Designing a nanobody against a carrier domain-containing protein from Phyllobacterium

Target sequence (possibly one domain of the protein): MNRQQVREKIIEAYQEVISTSKSLAKVDLTDDTKLFESGLDSLGFAILFAKLHDDLGWDPFSLTEAPFEPETFGDFVAFYADNQP

Starting nanobody, numbered sequentially: QVQLQESGGGLVQAGGSLRLSCTVSGRTSNVFGLGWFRQAAGKGREFVAAMDIVRGRTYHTDSVKGRFTISKDSAKNTMYLQMNSLKPEDTAVYYCAHLDRPFGNLRPPGNYNWGQGTQVTVSS

The predicted pose of the binder on its target:
Amino acid sequence: MNRQQVREKIIEAYQEVISTSKSLAKVDLTDDTKLFESGLDSLGFAILFAKLHDDLGWDPFSLTEAPFEPETFGDFVAFYADNQP
Amino acid sequence: QVQLQESGGGLVQAGGSLRLSCTVSGRTSNVFGLGWFRQAAGKGREFVAAMDIVRGRTYHTDSVKGRFTISKDSAKNTMYLQMNSLKPEDTAVYYCAHLDRPFGNLRPPGNYNWGQGTQVTVSS
């Protein structure tokens, strides 16, 4: 998948996760959005990772041992796009 | 490692109820989230519901809101999914999953520990 296709899949999954609880607040994601300001709590992120694994059929965390320390949404997208099977 | 055992599936008529159980064992000291996923035949696995074990917050996909309730019994290390008003569309294998805490020790949550699942079949 190219980076834009990965980005669109991540945004779709994010919107589904935001809808799972009224305590989560949707924001407009841009590449500069800090992940801790995305409206997801810790469990919201865990659900997002699980949905992306199921939607994509892979995840980068099983494909690389590199540390994952994204600060922004753009970093998150790049990590997925750069660590595909 | 955390180990998960699902039980409580079965055959039920539309409109009926079932309660699924997920018993947690092993290294449980850092469990903060548990969830339910399901997979219908020929389809991908989809999120159903989850619970933040520490704060008690619950998360439900839209198609089960008002019908499914997630709860826990901390003394038994067991999470439940009470499924009411079941529909044929709820027919699937239901999986319990440990939802790891994201961020922290330079490793985000990676793999889920899945059981073999429990079959739920809803007939009309």

Every structure and outcome below is a computed prediction, untested by experiment.

1. The binder with aspartate 52 to isoleucine and tyrosine 112 to tryptophan is predicted to fall far short of the starting design, our initial incumbent. Originally, Asp52 in CDR2 grazes target Leu43, while Tyr112 in CDR3 hydrogen-bonds to the backbone of target Ala46 and Ala50. The mutant has no reliable pose, and we cannot separate the two replacements.

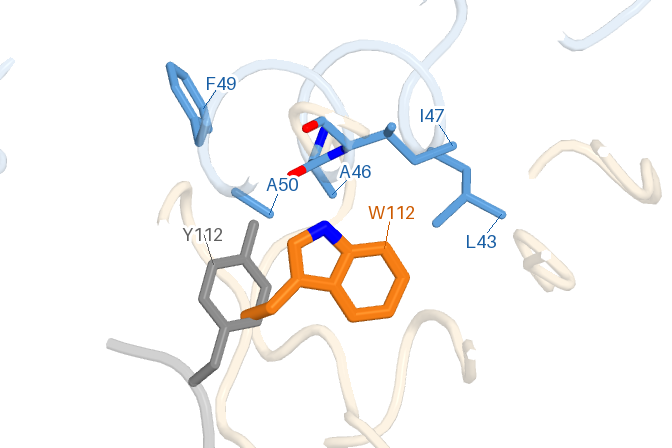
Tyrosine 112 to tryptophan, overlaid on the earlier pose near Leu43, Ala46 and Ala50, with the old side chain gray, the new orange and target residues blue. The close-ups each come from a single predicted structure, whose polar contacts are dashed; the text counts only contacts that most of the models share.

2. The binder bearing only aspartate 52 to isoleucine is expected to engage the target far less tightly than the incumbent does. Again no dependable pose emerges. This replacement alone suffices for the loss, so a light contact with target Leu43 need not mean room for a hydrophobic side chain.

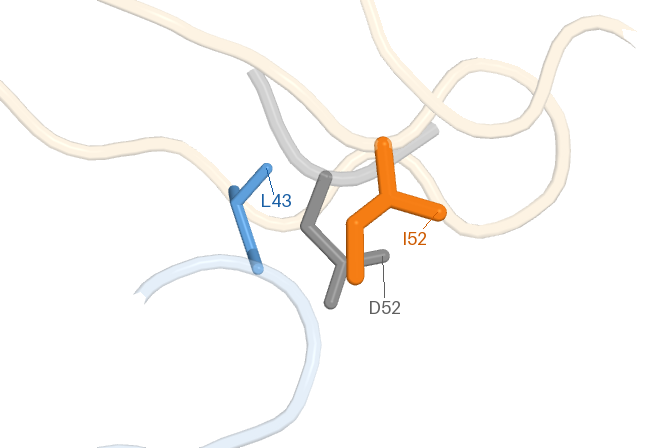
Aspartate 52 to isoleucine, beside target Leu43.

3. For leucine 99 to valine with phenylalanine 103 to leucine, the computed verdict is strongly detrimental. In the incumbent, these CDR3 residues rest against target Leu43 and Phe36, respectively. Shrinking both may remove hydrophobic support, but the mutant's placement is too uncertain to tell.

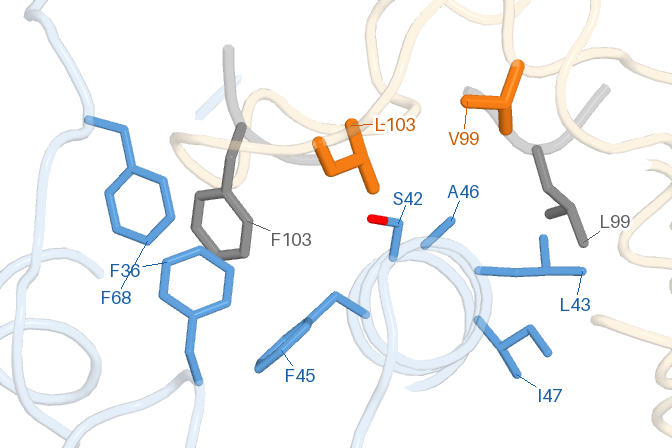
Leucine 99 to valine and phenylalanine 103 to leucine, with target Phe36, Leu43 and Ala46.

4. The mutant combining glycine 33 to alanine and aspartate 52 to isoleucine is dropped, with much worse predicted binding. Gly33 in CDR1, like Asp52, skims target Leu43 in the incumbent. The mutant finds no convincing pose, and Ile52 could account for that by itself.

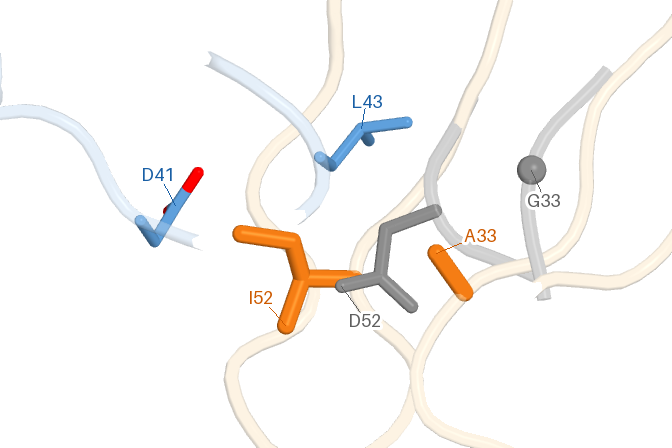
Glycine 33 to alanine and aspartate 52 to isoleucine, near target Asp41 and Leu43.

5. The binder with proline 108 to methionine is predicted to underperform the incumbent. Pro108 in CDR3 lies against target Phe49 and Phe61, whereas the mutant cannot be placed reliably. Proline's compact ring may both suit these aromatics and stiffen the loop in a way flexible methionine cannot.

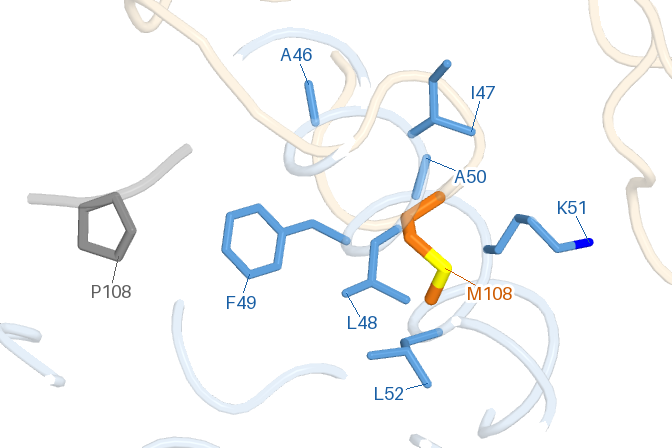
Proline 108 to methionine, overlaid on the earlier pose near target Ala46, Phe49 and Ala50.

6. The binder bearing leucine 99 to arginine and phenylalanine 103 to leucine is modelled as engaging the target far less tightly than the incumbent does. No trustworthy pose remains. A charge plausibly suits target Leu43 poorly, although the smaller side chain at binder position 103 may also contribute.

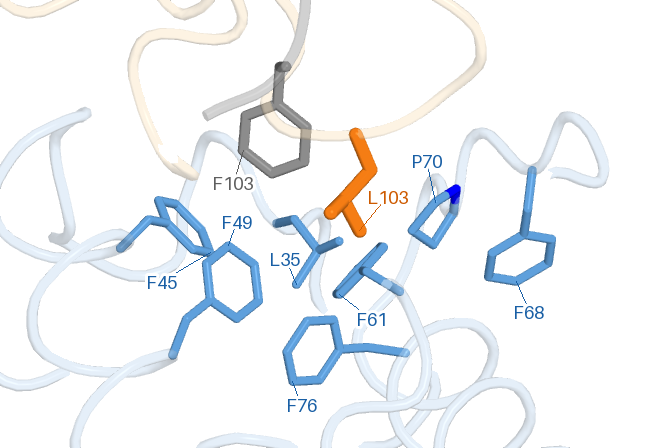
Phenylalanine 103 to leucine, with target Phe45, Phe49 and Phe61.

7. For arginine 55 to glutamate with arginine 101 to alanine, the computed verdict is beneficial, and this mutant becomes the incumbent. Position 55 in CDR2 makes no lasting contact before or after. In CDR3, Ala101 brushes target Ser42 and Ala46, where arginine had no stable contact. Such small differences do not explain the gain.

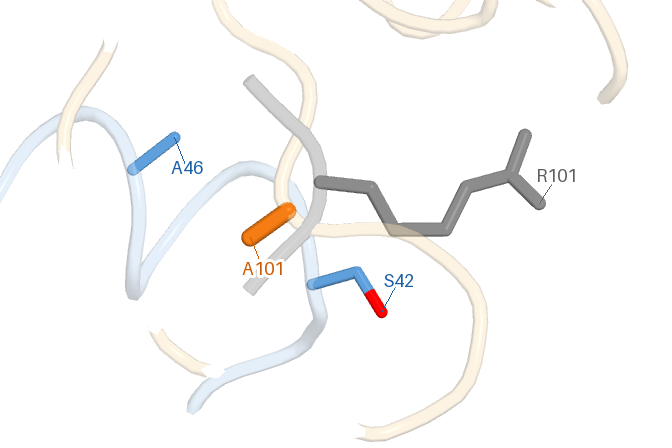
Arginine 101 to alanine, near target Ser42 and Ala46.

8. The mutant combining aspartate 52 to tyrosine and proline 108 to phenylalanine is dropped, with much worse predicted binding. Bulky rings replace small residues beside target Leu43 and the Phe49–Phe61 pair, and the pose becomes indeterminate. Crowding at either site could be responsible.

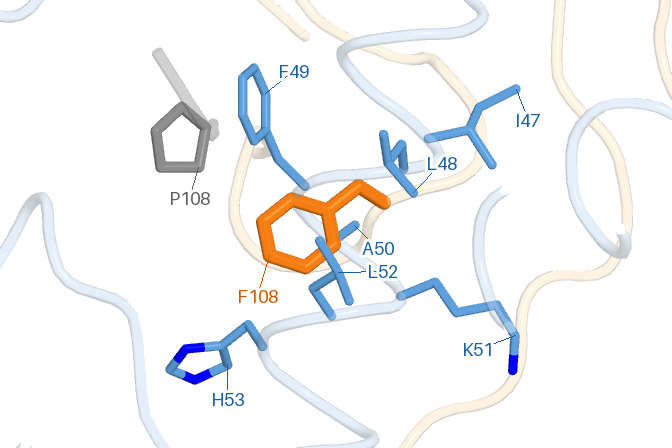
Proline 108 to phenylalanine, overlaid on the earlier pose near target Phe49, Ala50 and His53.

9. The binder with tyrosine 112 to tryptophan is predicted to outbind the incumbent, and takes its place. In the design from mutant 7, Tyr112 no longer holds a steady contact. Trp112 covers target Leu43 and Ala46 and hydrogen-bonds to the Ala46 backbone, while binder Leu99 gains contact with Ala46. The broad indole, with its NH donor, seems well suited to this helical surface. In mutant 1, Ile52 may have masked the benefit.

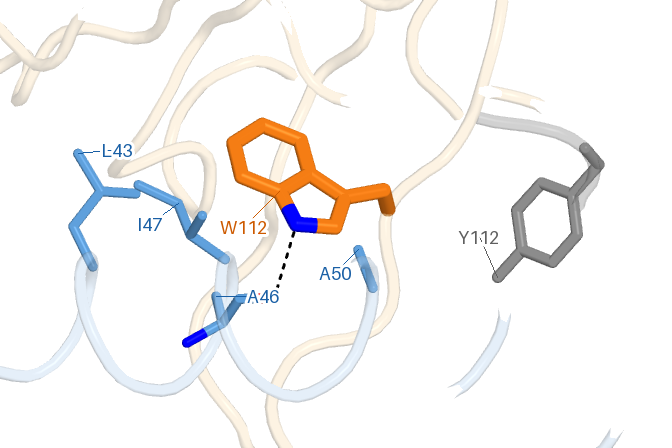
Tyrosine 112 to tryptophan near target Leu43 and Ala46, with the old binder overlaid on the new pose.

10. The binder bearing aspartate 52 to phenylalanine is expected to engage the target far less tightly than the incumbent does. Phe52 presses against target Asp41 and Leu43, but binder Tyr59 loses its packing against Asp41. Like isoleucine and tyrosine, phenylalanine is bulkier than aspartate and uncharged, and it may disturb its neighbors.

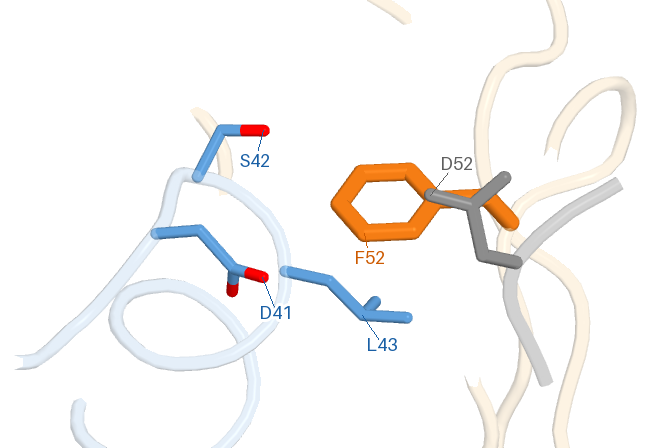
Aspartate 52 to phenylalanine, with target Asp41, Ser42 and Leu43.

11. For phenylalanine 32 to tyrosine with tyrosine 59 to aspartate, the computed verdict is strongly detrimental. In the incumbent, Phe32 in CDR1 leans on target Ser42. Tyr59 in CDR2 contacts target Ser21, Leu24, Leu43 and Ile47 and hydrogen-bonds to Asp41. The mutant has no credible pose. Losing that ring and placing an acid near Asp41 is a likely cause, though not an isolated one.

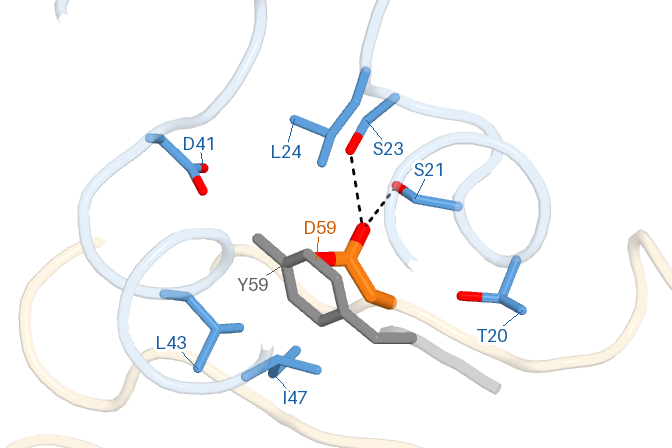
Tyrosine 59 to aspartate, amid target Ser21, Leu24, Asp41, Leu43 and Ile47.

12. The mutant combining phenylalanine 32 to glutamine and methionine 51 to histidine is dropped, with much worse predicted binding. Gln32 keeps only a faint contact with target Ser42, while His51 in CDR2 grazes target Leu43 as methionine did. Binder Tyr59 loses its packing against target Asp41, and binder Asp52 and Glu55 now sit near that acid, suggesting charge repulsion.

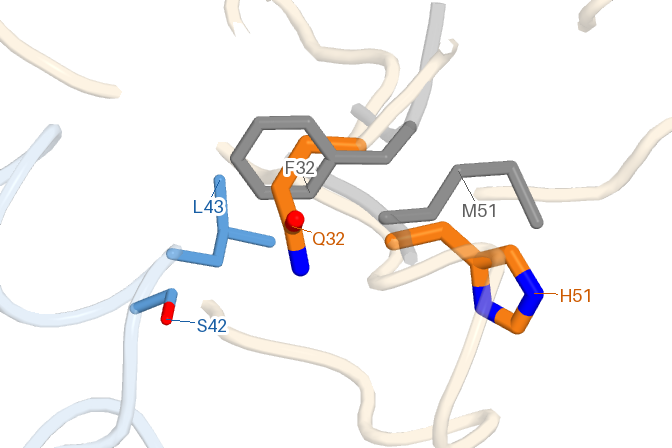
Phenylalanine 32 to glutamine and methionine 51 to histidine, near target Ser42 and Leu43.

13. The binder with tyrosine 59 to histidine is predicted to underperform the incumbent by a wide margin. His59 retains much of the packing and hydrogen-bonds to target Thr20, but loses target Asp41. New contacts elsewhere do not compensate. Tyrosine's reach and hydroxyl, which neither histidine nor aspartate reproduces, appear to matter.

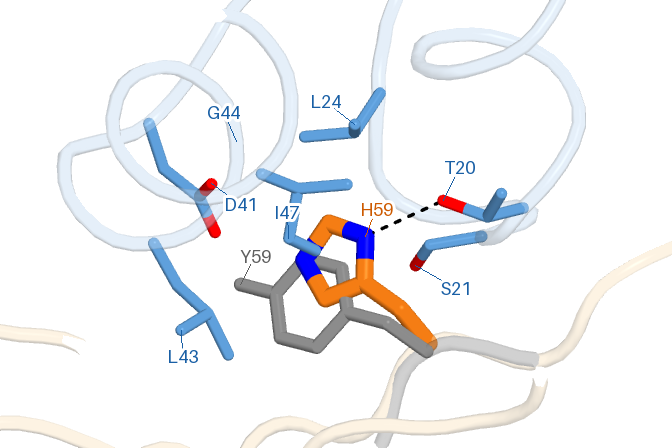
Tyrosine 59 to histidine, with target Thr20, Asp41, Leu43 and Ile47.

14. The binder bearing leucine 99 to valine and arginine 107 to lysine is expected to engage the target more tightly than the incumbent does, and succeeds it. Val99 meets target Ala46 as leucine did, and CDR3 position 107 stays without a stable contact, so the contacts leave the gain unexplained. Val99 also appeared in mutant 3, a reminder that accompanying residues matter.

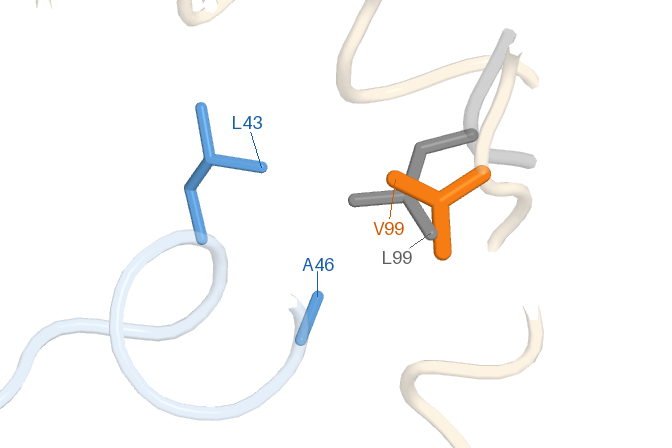
Leucine 99 to valine, near target Leu43 and Ala46.

15. For phenylalanine 103 to leucine with lysine 107 to arginine, the computed verdict is inconsequential, so the incumbent stays. Neither position holds a contact before or after. Binder Phe103 no longer rests on target Phe36 as it did initially, which may be why leucine is now tolerated.

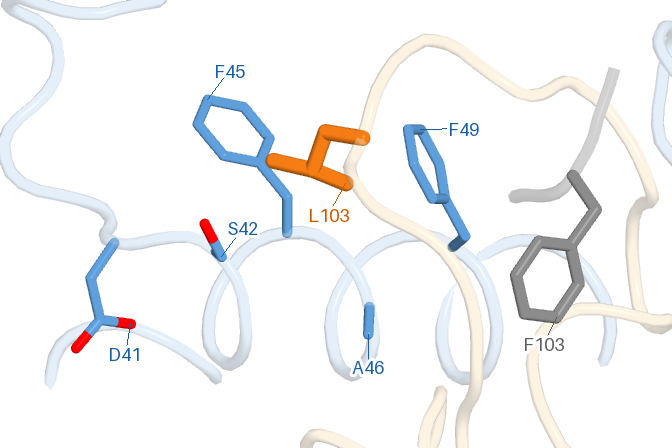
Phenylalanine 103 to leucine near target Phe45, Ala46 and Phe49, with the old binder overlaid on the new pose.

16. The mutant combining glycine 33 to alanine and lysine 107 to arginine shows neither predicted gain nor loss, and is not kept. The added methyl firms up the contact with target Leu43, to no evident benefit. Restoring Arg107 has twice cost little, which points indirectly to Val99 for the gain in mutant 14.

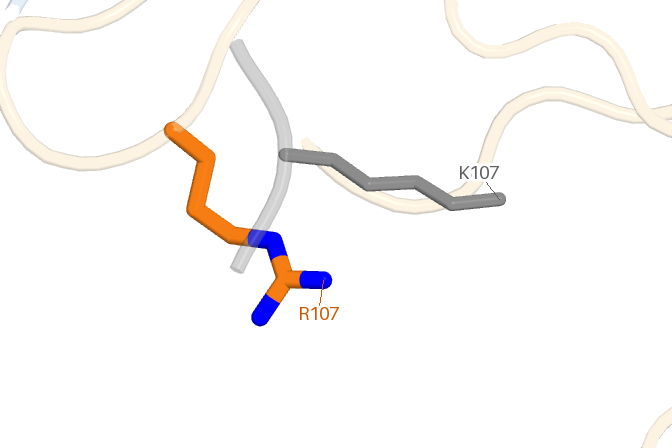
Lysine 107 to arginine, with no target residue close enough to draw.

17. The binder with tryptophan 112 to leucine is predicted to fall far below the incumbent. Leu112 keeps neither the packing against target Leu43 and Ala46 nor the backbone hydrogen bond. Binder Tyr59, Asp62 and Lys65 also lose contacts, suggesting that the indole steadies the wider interface.

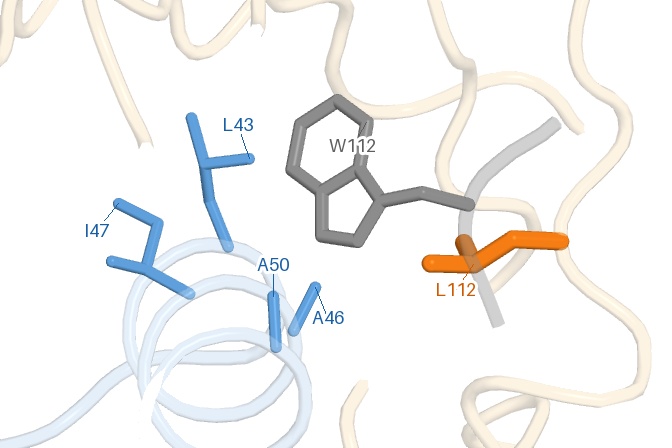
Tryptophan 112 to leucine, with target Leu43, Ala46, Ile47 and Ala50.

18. The binder bearing glycine 33 to alanine and aspartate 52 to isoleucine is modelled as engaging the target less tightly than the incumbent does. Both new side chains sit more firmly against target Leu43, but binder Val99 loses target Ala46. Since Ala33 was tolerated in mutant 16, Ile52 is the likelier cause.

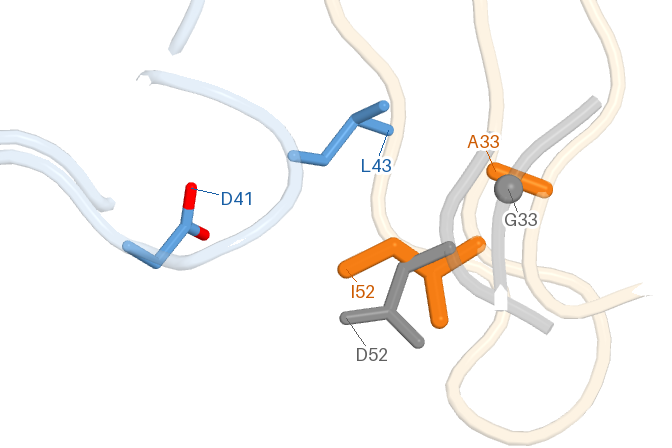
Glycine 33 to alanine and aspartate 52 to isoleucine, beside target Asp41 and Leu43.

19. For alanine 101 to arginine with phenylalanine 103 to leucine, the computed verdict is inconsequential, and the incumbent stands. Neither CDR3 position has a persistent contact in either design, so Ala101 appears dispensable in this setting.

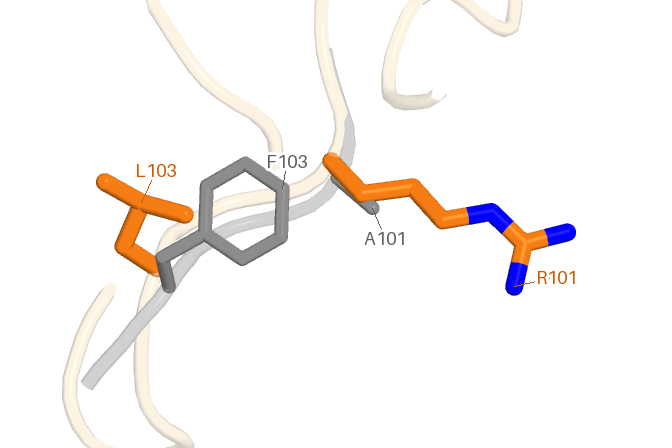
Alanine 101 to arginine and phenylalanine 103 to leucine, with no target residue close enough to draw.

The overall best is mutant 14, predicted to bind far better than the start and with a confidently modelled interface. It carries Glu55, Val99, Ala101, Lys107 and Trp112.

Final sequence: QVQLQESGGGLVQAGGSLRLSCTVSGRTSNVFGLGWFRQAAGKGREFVAAMDIVEGRTYHTDSVKGRFTISKDSAKNTMYLQMNSLKPEDTAVYYCAHVDAPFGNLKPPGNWNWGQGTQVTVSS

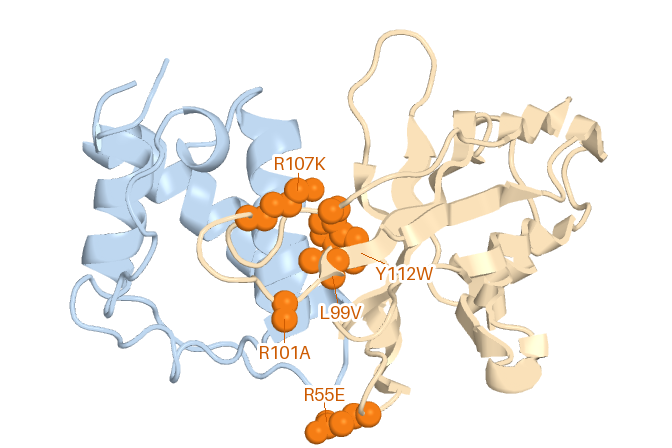
The final complex, with the target pale blue, the binder pale orange and the changed side chains as orange spheres.

For this target, the predictions favor two aromatic anchors with hydrogen-bond donors: binder Tyr59, spanning target Leu24, Asp41, Leu43 and Ile47, and binder Trp112, against target Leu43 and Ala46. They also favor compact residues in CDR3, with Val99 on target Ala46 and Pro108 on target Phe61, and keeping Phe32 against target Ser42 and Leu43.

Other modelled contacts were never varied. Binder Arg57 forms a salt bridge with target Asp41, and framework Phe37 and Phe47 cover target Ala50 and Ile47, respectively. Binder Thr58, His60, Asp62 and Lys65 hydrogen-bond along target Ser19 to Ser21.

Binder positions 101, 103 and 107 look tolerant in the final setting. The predictions disfavor replacing Asp52 with a bulkier hydrophobic residue, shrinking either anchor, exchanging Pro108 for a larger side chain and, more tentatively, bringing acids close to target Asp41.